An antibody Fv against an Auriculariales acylphosphatase

An arginine in a surface loop is the landmark of this site on the Auriculariales acylphosphatase. The starting antibody Fv meets it with two glutamates and several hydrophobic side chains. All structures and outcomes here come from computation, and none has been tested experimentally.

Target sequence (possibly one domain of the protein): MSQRISFIVTGKVQGVGFRMFTKSRANELGLTGFVENAAHGGVEGEAQGPSDKIQTLIDALQQGPRGSRVDKLEQNDRDLHEGERSFVVRH

Starting Fv: VH: QVQLQQSGAELMKPGASVKISCKSTGYFSKFPILEWIKQRPGHGLEWIGEIILRYGFINYNEKFKGKATFTADTSSNTAYMQLSSLTFEDSAVYYCARWVNIPGSPQKVYWGQGTSVTVSS VL: DIVMTQSPSSLSASLGGRVTITCKASQDLEDGIGWYQHRPGKGPRLLIHYADELQPGIPSRFSGGGSGRDYSFNISNLEPEDIATYYCLQMDFFMTFGGGTKLEIK

This is the structural model for those sequences.
């Protein structure tokens, strides 16, 4: 069953390759969406695809890439987007 | 505490392949990230790539695609890197490194002792 | 690919002295720069991340700074254990190391 979520990750999460980590994981899982750095030091984005693949992505984000410290991950449900074909890093 | 033990030194001929192991003991995070680093004397360090062991996710440095291949045996907590079509430029010390979560702090990195590969005729 | 240009390639300094090592990135970083120490016979050790944040257990005589493309690393009050090669690295897009700086103490 397809699902879309938003996520907000807080902690020591910028400057550790978090956006590339997220994009790489989403691509391996066949998920679409985006990730970006937030102005106040967090990482945020949205992911869409099968619910089990989204849970795998969330588990990976909670661990974080090398050198990170993930203090909190918040997620919320979102409406599905039609025709989304990729996972991108936004700047 | 986490300890990484790498396989021993290898003397190889050009054109051969070599497989280096990195066995981990101690605490493991849910998504352990294991990296491979090349050190050539006088050339510093190069990142070869990483493997995320739970799901087998792999990222290679583009320079090493086709040269390096990562595998793992999760039952023995051992990661492997194979270097193919060896040349003199592959002579180096190769390190594995593992990143683990520490509550309340950034991830901590642990290093293997290094594996020397010497390629000579 | 991001290129990290590190200088100098070698340094010689006295015990108790001070040294400075610099790194220039080929593009702006979002403070995803760290500094590694590689002592003979030991594995590399991460000293600094986020340009200026000491890792737990690292003495305060190590320091870092800079932003954008230009970063610096300092060691004050040099001790014999500081004999090592030091590397900058960026972690914003996977990892790229600088060329290293070999420190000798005379």
């Amino acid at each position: 069953m397809s699902q879309r979520i938003s996520f907000i990750v807080t902690g020591k999460v910028q400057g550790v390759g978090f956006r590339m980590f997220t994009k790489s994981r989403a691509n391996e899982l066949g998920l679409t969406g985006f990730v970006e750095n937030a102005a106040h030091g967090g990482v945020e984005g949205e992911a869409q695809g099968p619910s089990d693949k989204i849970q795998t992505l969330i588990d990976a984000l909670q661990q974080g890439p090398r050198g990170s410290r993930v203090d909190k991950l918040e997620q919320n449900d979102r409406d599905l987007h039609e025709g989304e074909r990729s996972f991108v890093v936004r700047h | 505490q986490v300890q990484l033990q790498q396989s021993g030194a290898e003397l190889m001929k050009p054109g051969a392949s070599v497989k280096i192991s990195c066995k981990s003991t101690g605490y493991f995070s849910k998504f352990p990230i294991l990296e491979w680093i090349k050190q050539r004397p006088g050339h510093g360090l190069e990142w070869i790539g990483e493997i995320i062991l739970r799901y087998g996710f792999i990222n290679y440095n583009e320079k090493f695609k086709g040269k390096a291949t990562f595998t793992a045996d999760t039952s023995s907590n051992t990661a492997y890197m194979q270097l193919s079509s060896l040349t003199f430029e592959d002579s180096a010390v190769y390190y594995c490194a593992r990143w683990v979560n520490i509550p309340g702090s950034p991830q901590k990195v642990y290093w293997g002792q290094g594996t020397s590969v010497t390629v000579s005729s | 690919d991001i290129v990290m240009t590190q200088s100098p390639s070698s340094l010689s300094a006295s015990l108790g002295g001070r040294v400075t090592i610099t790194c220039k990135a080929s593009q702006d970083l979002e403070d995803g720069i760290g500094w590694y120490q590689h002592r003979p016979g030991k594995g590399p050790r991460l000293l600094i991340h986020y340009a200026d944040e000491l890792q737990p257990g690292i003495p305060s005589r190590f320091s870092g700074g800079g932003s954008g493309r230009d970063y610096s690393f300092n060691i004050s009050n040099l001790e014999p254990e500081d004999i090592a090669t030091y590397y900058c690295l960026q972690m914003d897009f996977f990892m790229t190391f600088g060329g290293g700086t070999k420190l000798e103490i005379k």

Binder residues are marked HC (heavy chain) or LC (light chain), and unmarked residues, such as that arginine, Arg66, are the target's. Numbering is sequential along each chain rather than by an antibody scheme. Each trial modifies, and is compared with, the parent: the best design so far.

Trial 1. HC p.Phe31Trp/LC p.Tyr50Leu. HC Phe31, in CDR-H1, rests against helix residues Asp59 and Ala60, and its backbone hydrogen-bonds to Gln63. LC Tyr50, in CDR-L2, covers Lys12 and Val16. Predicted binding is about the same, and the parent stays. The tryptophan keeps the backbone bond and lies against Asp59 and Gln63, while the leucine meets Gly15. Both remain hydrophobic and find neighbors, which may explain the tolerance.

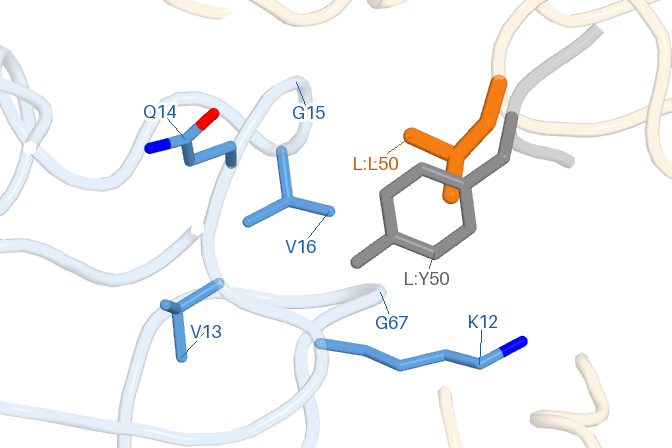
LC p.Tyr50Leu beside Lys12, Gly15 and Val16, with the old side chain gray, the new one orange and target residues blue. These views use one predicted model apiece and draw its polar contacts as dashes; the text goes by what most predictions agree on, which may be fewer bonds.

Trial 2. HC p.Glu35Gln/LC p.Met91Thr. HC Glu35, in CDR-H1, forms a salt bridge with Arg66, and LC Met91, in CDR-L3, makes a main-chain hydrogen bond with Gly17. The pair is predicted to weaken binding. The complex cannot be modelled reliably, so new contacts are unknown. Removing a charge that complements Arg66 is a plausible cost, but the threonine could also be responsible.

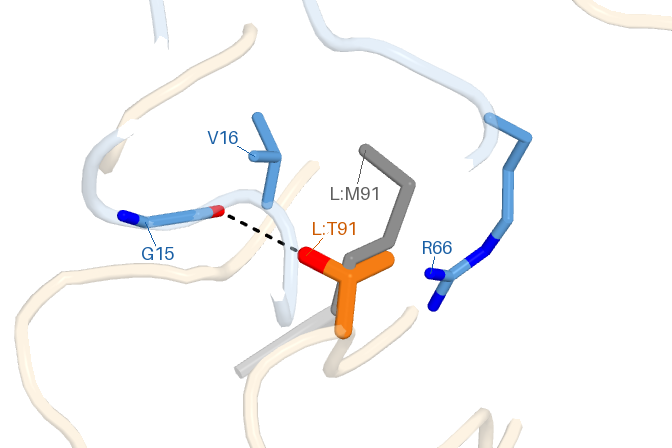
LC p.Met91Thr with Gly15, Val16 and Arg66.

Trial 3. HC p.Phe31Ile/LC p.His49Leu. HC Phe31 contacts Asp59, Ala60 and Gln63. The framework residue LC His49 lies against Gly67 and hydrogen-bonds to the Gly15 backbone. The calculation shows no real preference, so the parent is kept. The isoleucine only grazes Gln63, and the leucine retains Gly67 but cannot make the side-chain hydrogen bond. The contacts do not explain why these losses cost so little.

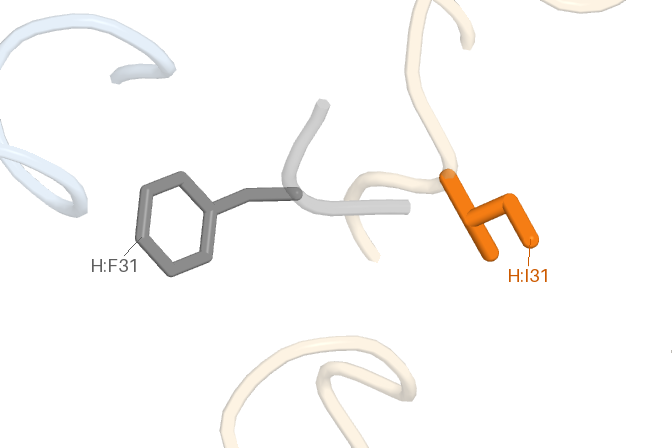
HC p.Phe31Ile, with the old binder laid onto the new pose and no target residue near enough to draw.

Trial 4. HC p.Phe31Leu. This single replacement removes the ring lying against Asp59 and Ala60. The variant is predicted to bind far more weakly, and no trustworthy pose emerges. Simple loss of aromaticity is an inadequate explanation, because isoleucine is tolerated in trial 3, albeit alongside another replacement.

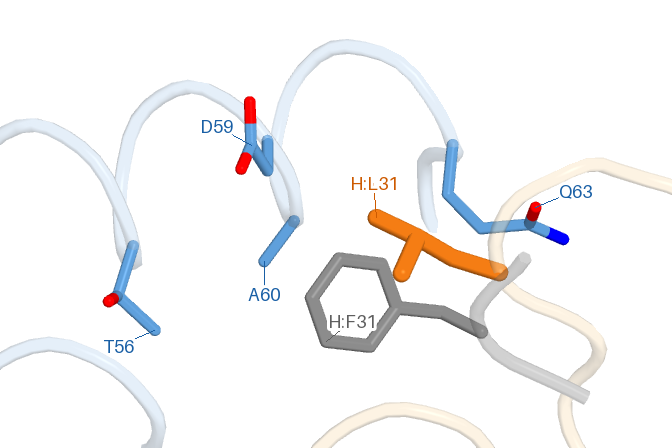
HC p.Phe31Leu with Thr56, Asp59, Ala60 and Gln63.

Trial 5. HC p.Phe31Tyr/HC p.Gln107Thr/LC p.Met95Tyr. HC Phe31 sits on the Asp59 helix, and LC Met95, in CDR-L3, touches Arg66. HC Gln107, in CDR-H3, hydrogen-bonds to the backbone of Gln63, Gly64, Pro65 and Ser68. The combination is disfavored by the calculation. Its placement on the target is uncertain. Two replacements alter the surroundings of the Arg66 loop, which may matter, but their effects cannot be separated here.

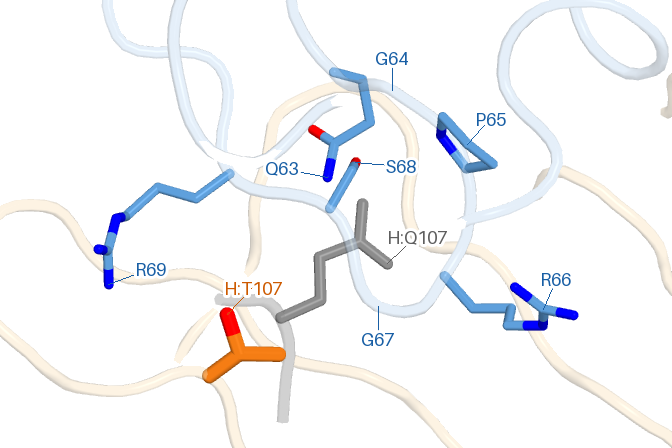
HC p.Gln107Thr with the target segment from Gln63 to Arg69.

Trial 6. HC p.Phe31Trp/HC p.Pro32Leu/LC p.Glu53Arg. HC Phe31 contacts Asp59, Ala60 and Gln63, and HC Pro32 brushes Gln63. LC Glu53, in CDR-L2, forms a salt bridge with Lys12. Together the replacements are predicted to destabilize the complex severely, and no dependable pose results. Since the tryptophan is tolerated in trial 1, likelier causes are a positive charge facing Lys12 or the loss of a proline that stiffens CDR-H1.

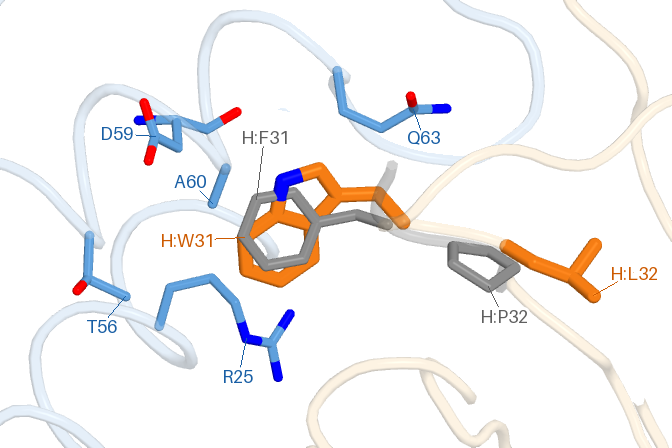
HC p.Phe31Trp/HC p.Pro32Leu with Arg25, Asp59, Ala60 and Gln63.

Trial 7. LC p.Asp92Gly. LC Asp92, in CDR-L3, has only glancing contact with Gly15, Val16, Gly17 and Met20. The replacement is predicted to strengthen binding, and this variant becomes the parent. The backbones of LC Gly92 and LC Met91 now hydrogen-bond to Arg66. LC Glu30 and LC His49 gain bonds to the Gly15 and Gly67 backbones, respectively, although HC Gln107 loses those to Gly64 and Ser68. Glycine probably removes a poorly paired charge and lets the loop turn its main chain toward Arg66.

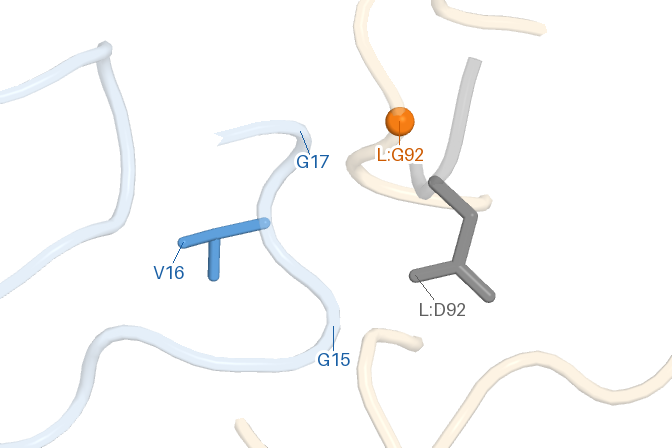
LC p.Asp92Gly with Gly15, Val16 and Gly17.

Trial 8. HC p.Tyr55Thr. HC Tyr55, in CDR-H2, leans on the helix residue Thr56. Predicted binding hardly changes, and the parent stands. The smaller threonine loses Thr56 and just reaches Arg25, suggesting that the ring contributes little in this parent.

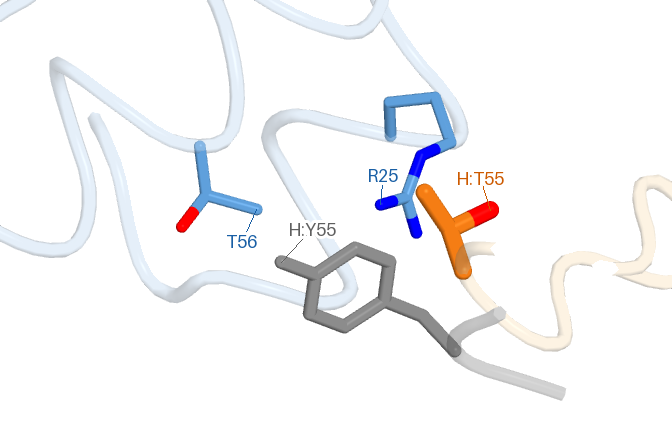
HC p.Tyr55Thr with Arg25 and Thr56.

Trial 9. LC p.Met91Leu/LC p.Phe93Leu. Both CDR-L3 residues hydrogen-bond to Arg66 through their backbones, and LC Phe93 also covers Met20, Phe21 and Ser24 on a helix. The variant is predicted to bind more tightly and is carried forward as the parent. LC Leu91 nestles against Arg66 and Gly67, whereas LC Leu93 merely skims Arg66. Elsewhere, HC Phe31 gains Arg25, HC Ile33 trades Pro65 for Phe21, and the HC Trp99 backbone bonds to Gln63. The benefit may come from this resettling of the interface, and neither leucine can be credited alone.

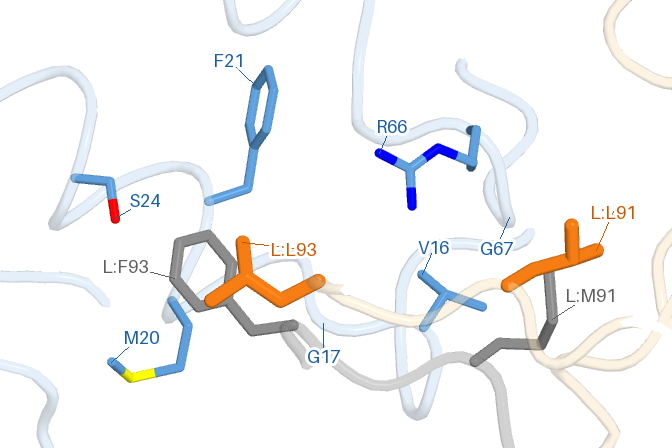
LC p.Met91Leu/LC p.Phe93Leu with Met20, Phe21, Ser24, Arg66 and Gly67.

Trial 10. HC p.Phe31Asn/HC p.Ile102Glu/HC p.Ser105Lys. HC Phe31 now spans Arg25, Thr56, Asp59 and Ala60. HC Ile102 and HC Ser105, in CDR-H3, lightly touch the strand residue Arg69. The calculation strongly disfavors this set. The asparagine hydrogen-bonds to Gln63 but gives up the broader packing, the glutamate finds no stable partner, and the lysine stays near the like-charged Arg69. Any of these could contribute.

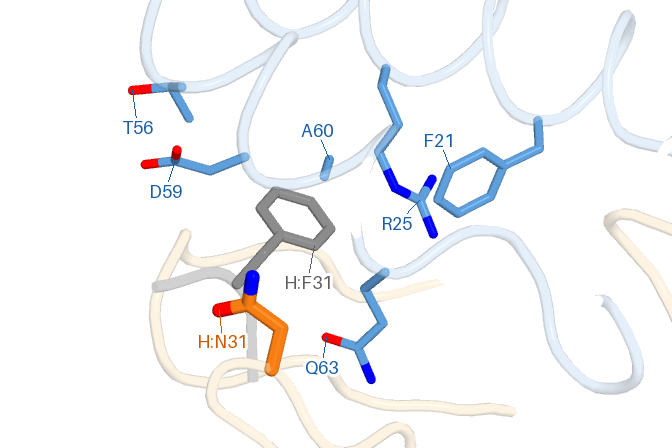
HC p.Phe31Asn with Arg25, Thr56, Asp59, Ala60 and Gln63.

Trial 11. LC p.Leu93Phe/LC p.Met95Tyr. LC Leu93 skims Arg66, and LC Met95 lies against it. A large weakening of binding is predicted. The restored phenylalanine regains Met20, Phe21 and Ser24, and the tyrosine still contacts Arg66, but HC Phe31 loses Arg25, Thr56 and Ala60. Extra bulk in CDR-L3 may shift the whole Fv, though the pair does not reveal which ring matters.

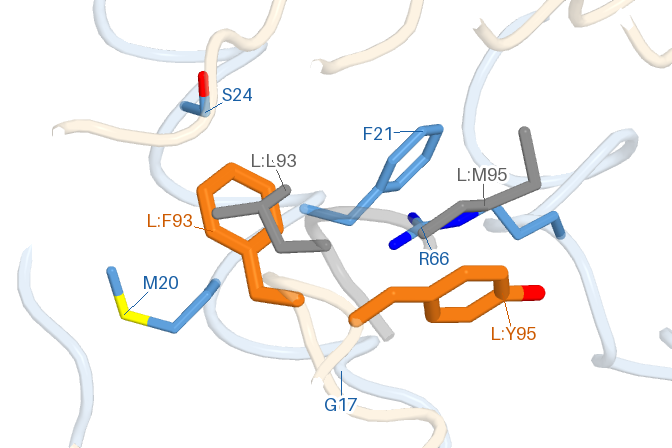
LC p.Leu93Phe/LC p.Met95Tyr with Met20, Phe21, Ser24 and Arg66.

Trial 12. HC p.Lys30Leu/HC p.Phe31His/LC p.Leu91Met. HC Lys30, in CDR-H1, lies against Asp59, HC Phe31 bridges the two helices, and LC Leu91 contacts Arg66 and Gly67. This variant is predicted to bind much more weakly. HC Leu30 makes no lasting contact, the histidine reaches only Asp59 and Gln63, and the methionine grazes Gly15 to Gly17 and Gly67. Looser packing on both chains and the missing positive charge near Asp59 may add up.

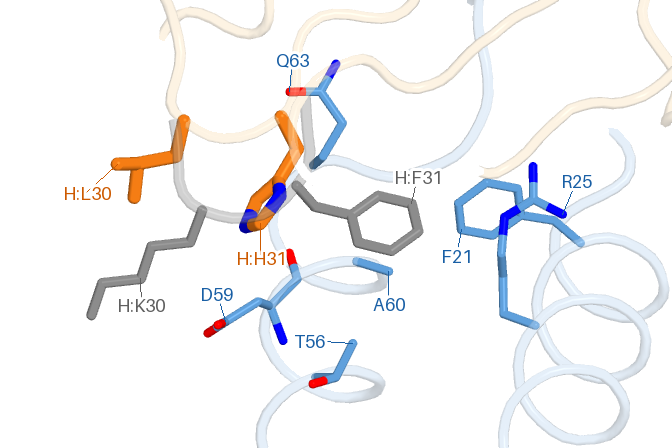
HC p.Lys30Leu/HC p.Phe31His with Arg25, Thr56, Asp59, Ala60 and Gln63.

Trial 13. LC p.Met95Tyr. Only the methionine beside Arg66 is replaced. This is predicted to destabilize the complex greatly. The tyrosine still touches Arg66, and HC Trp47 joins it, but HC Phe31 loses Thr56 and HC Asn101 loses its bond to the Val70 backbone. A rigid ring probably fits this space less well than a flexible methionine. This replacement could account for the outcome of trial 11 and may contribute to that of trial 5.

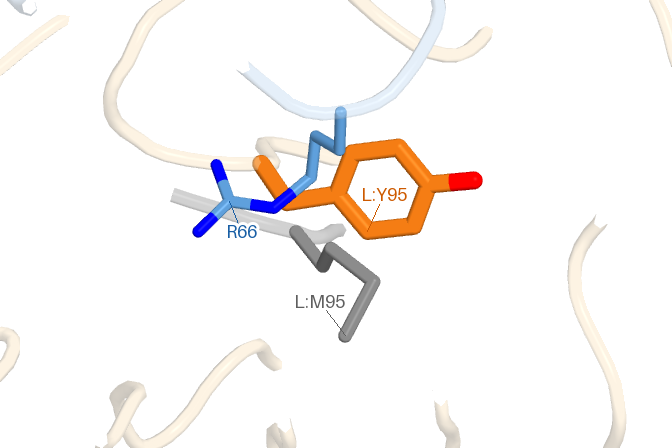
LC p.Met95Tyr with Arg66.

Trial 14. HC p.Asn101Arg/HC p.Pro103Phe. In CDR-H3, HC Asn101 hydrogen-bonds to the Gln62 and Val70 backbones and touches Gln63, while HC Pro103 rests on the strand residue Asp71. Weaker binding is predicted. The arginine keeps Gln62 and Gln63 but loses Val70, and the phenylalanine stays on Asp71. A short amide may bridge these backbones better, although the loss of proline could also matter.

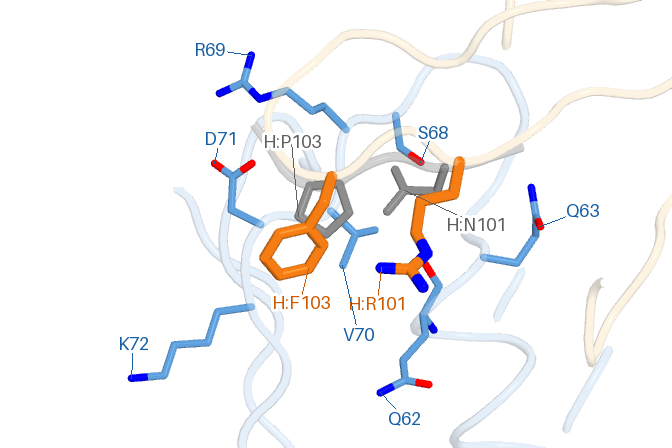
HC p.Asn101Arg/HC p.Pro103Phe with Gln62, Gln63, Val70 and Asp71.

Trial 15. HC p.Pro103Arg/HC p.Gln107Pro/LC p.Leu93Phe. HC Pro103 contacts Asp71, and LC Leu93 grazes Arg66. HC Gln107 hydrogen-bonds to Gln63, Pro65 and Ser68 and lies against Arg66. The set is predicted to stabilize the complex and becomes the parent. HC Arg103 lies against Asp71, a suitable charge match although no salt bridge appears. HC Pro107 gives up the glutamine's bonds, sits on Gly67 and may stiffen the loop. LC Phe93 covers Met20 and Phe21 and bonds to Arg66 through its backbone. Individual contributions remain unresolved.

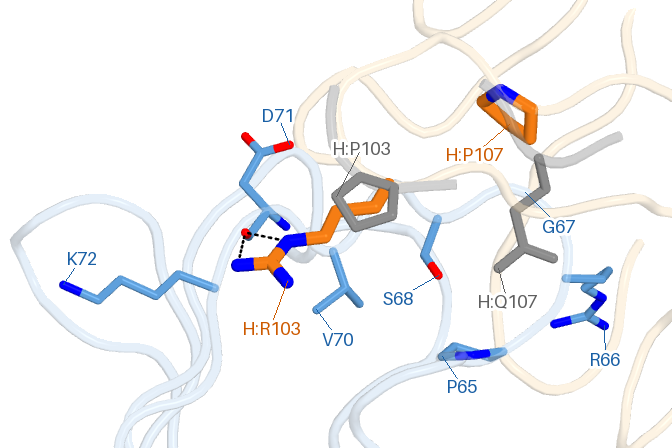
HC p.Pro103Arg/HC p.Gln107Pro with Arg66, Gly67, Ser68 and Asp71.

The best design is that of trial 15, which differs from the start by HC p.Pro103Arg/HC p.Gln107Pro/LC p.Met91Leu/LC p.Asp92Gly. Its interface is modelled with confidence, and it is predicted to bind far more tightly than the starting Fv.

Final Fv: VH: QVQLQQSGAELMKPGASVKISCKSTGYFSKFPILEWIKQRPGHGLEWIGEIILRYGFINYNEKFKGKATFTADTSSNTAYMQLSSLTFEDSAVYYCARWVNIRGSPPKVYWGQGTSVTVSS VL: DIVMTQSPSSLSASLGGRVTITCKASQDLEDGIGWYQHRPGKGPRLLIHYADELQPGIPSRFSGGGSGRDYSFNISNLEPEDIATYYCLQLGFFMTFGGGTKLEIK

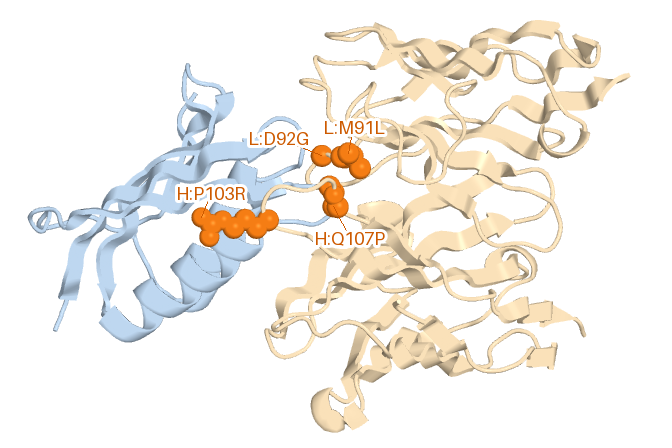
The final complex, with the target pale blue, the binder pale orange and side chains that differ from the start as orange spheres.

The predictions favor a binder that encloses Arg66. HC Glu50 supplies a negative charge, HC Ile33, HC Trp99 and LC Met95 supply hydrophobic walls, and the backbones of LC Gly92 and LC Phe93 supply hydrogen bonds. Glycine at LC 92 is the only gain traced to a single replacement.

Around this center, the favored design places hydrophobic side chains on Met20 and Phe21 (LC Phe93, HC Ile52, HC Phe57), on Val16 (LC Tyr50, LC Leu91) and on Gly67 (HC Pro107). The short amide of HC Asn101 bonds to exposed target backbone. Opposite charges face Lys12 (LC Glu53), Asp59 (HC Lys30) and Asp71 (HC Arg103), though none is tested in isolation.

The predictions argue most directly against tyrosine at LC 95, leucine at HC 31 and aspartate at LC 92. Phenylalanine is the safest choice at HC 31, since no variant replacing it is favored. On weaker evidence from combined replacements, they also discourage removing or reversing charges that complement Arg66, Lys12 or Asp59.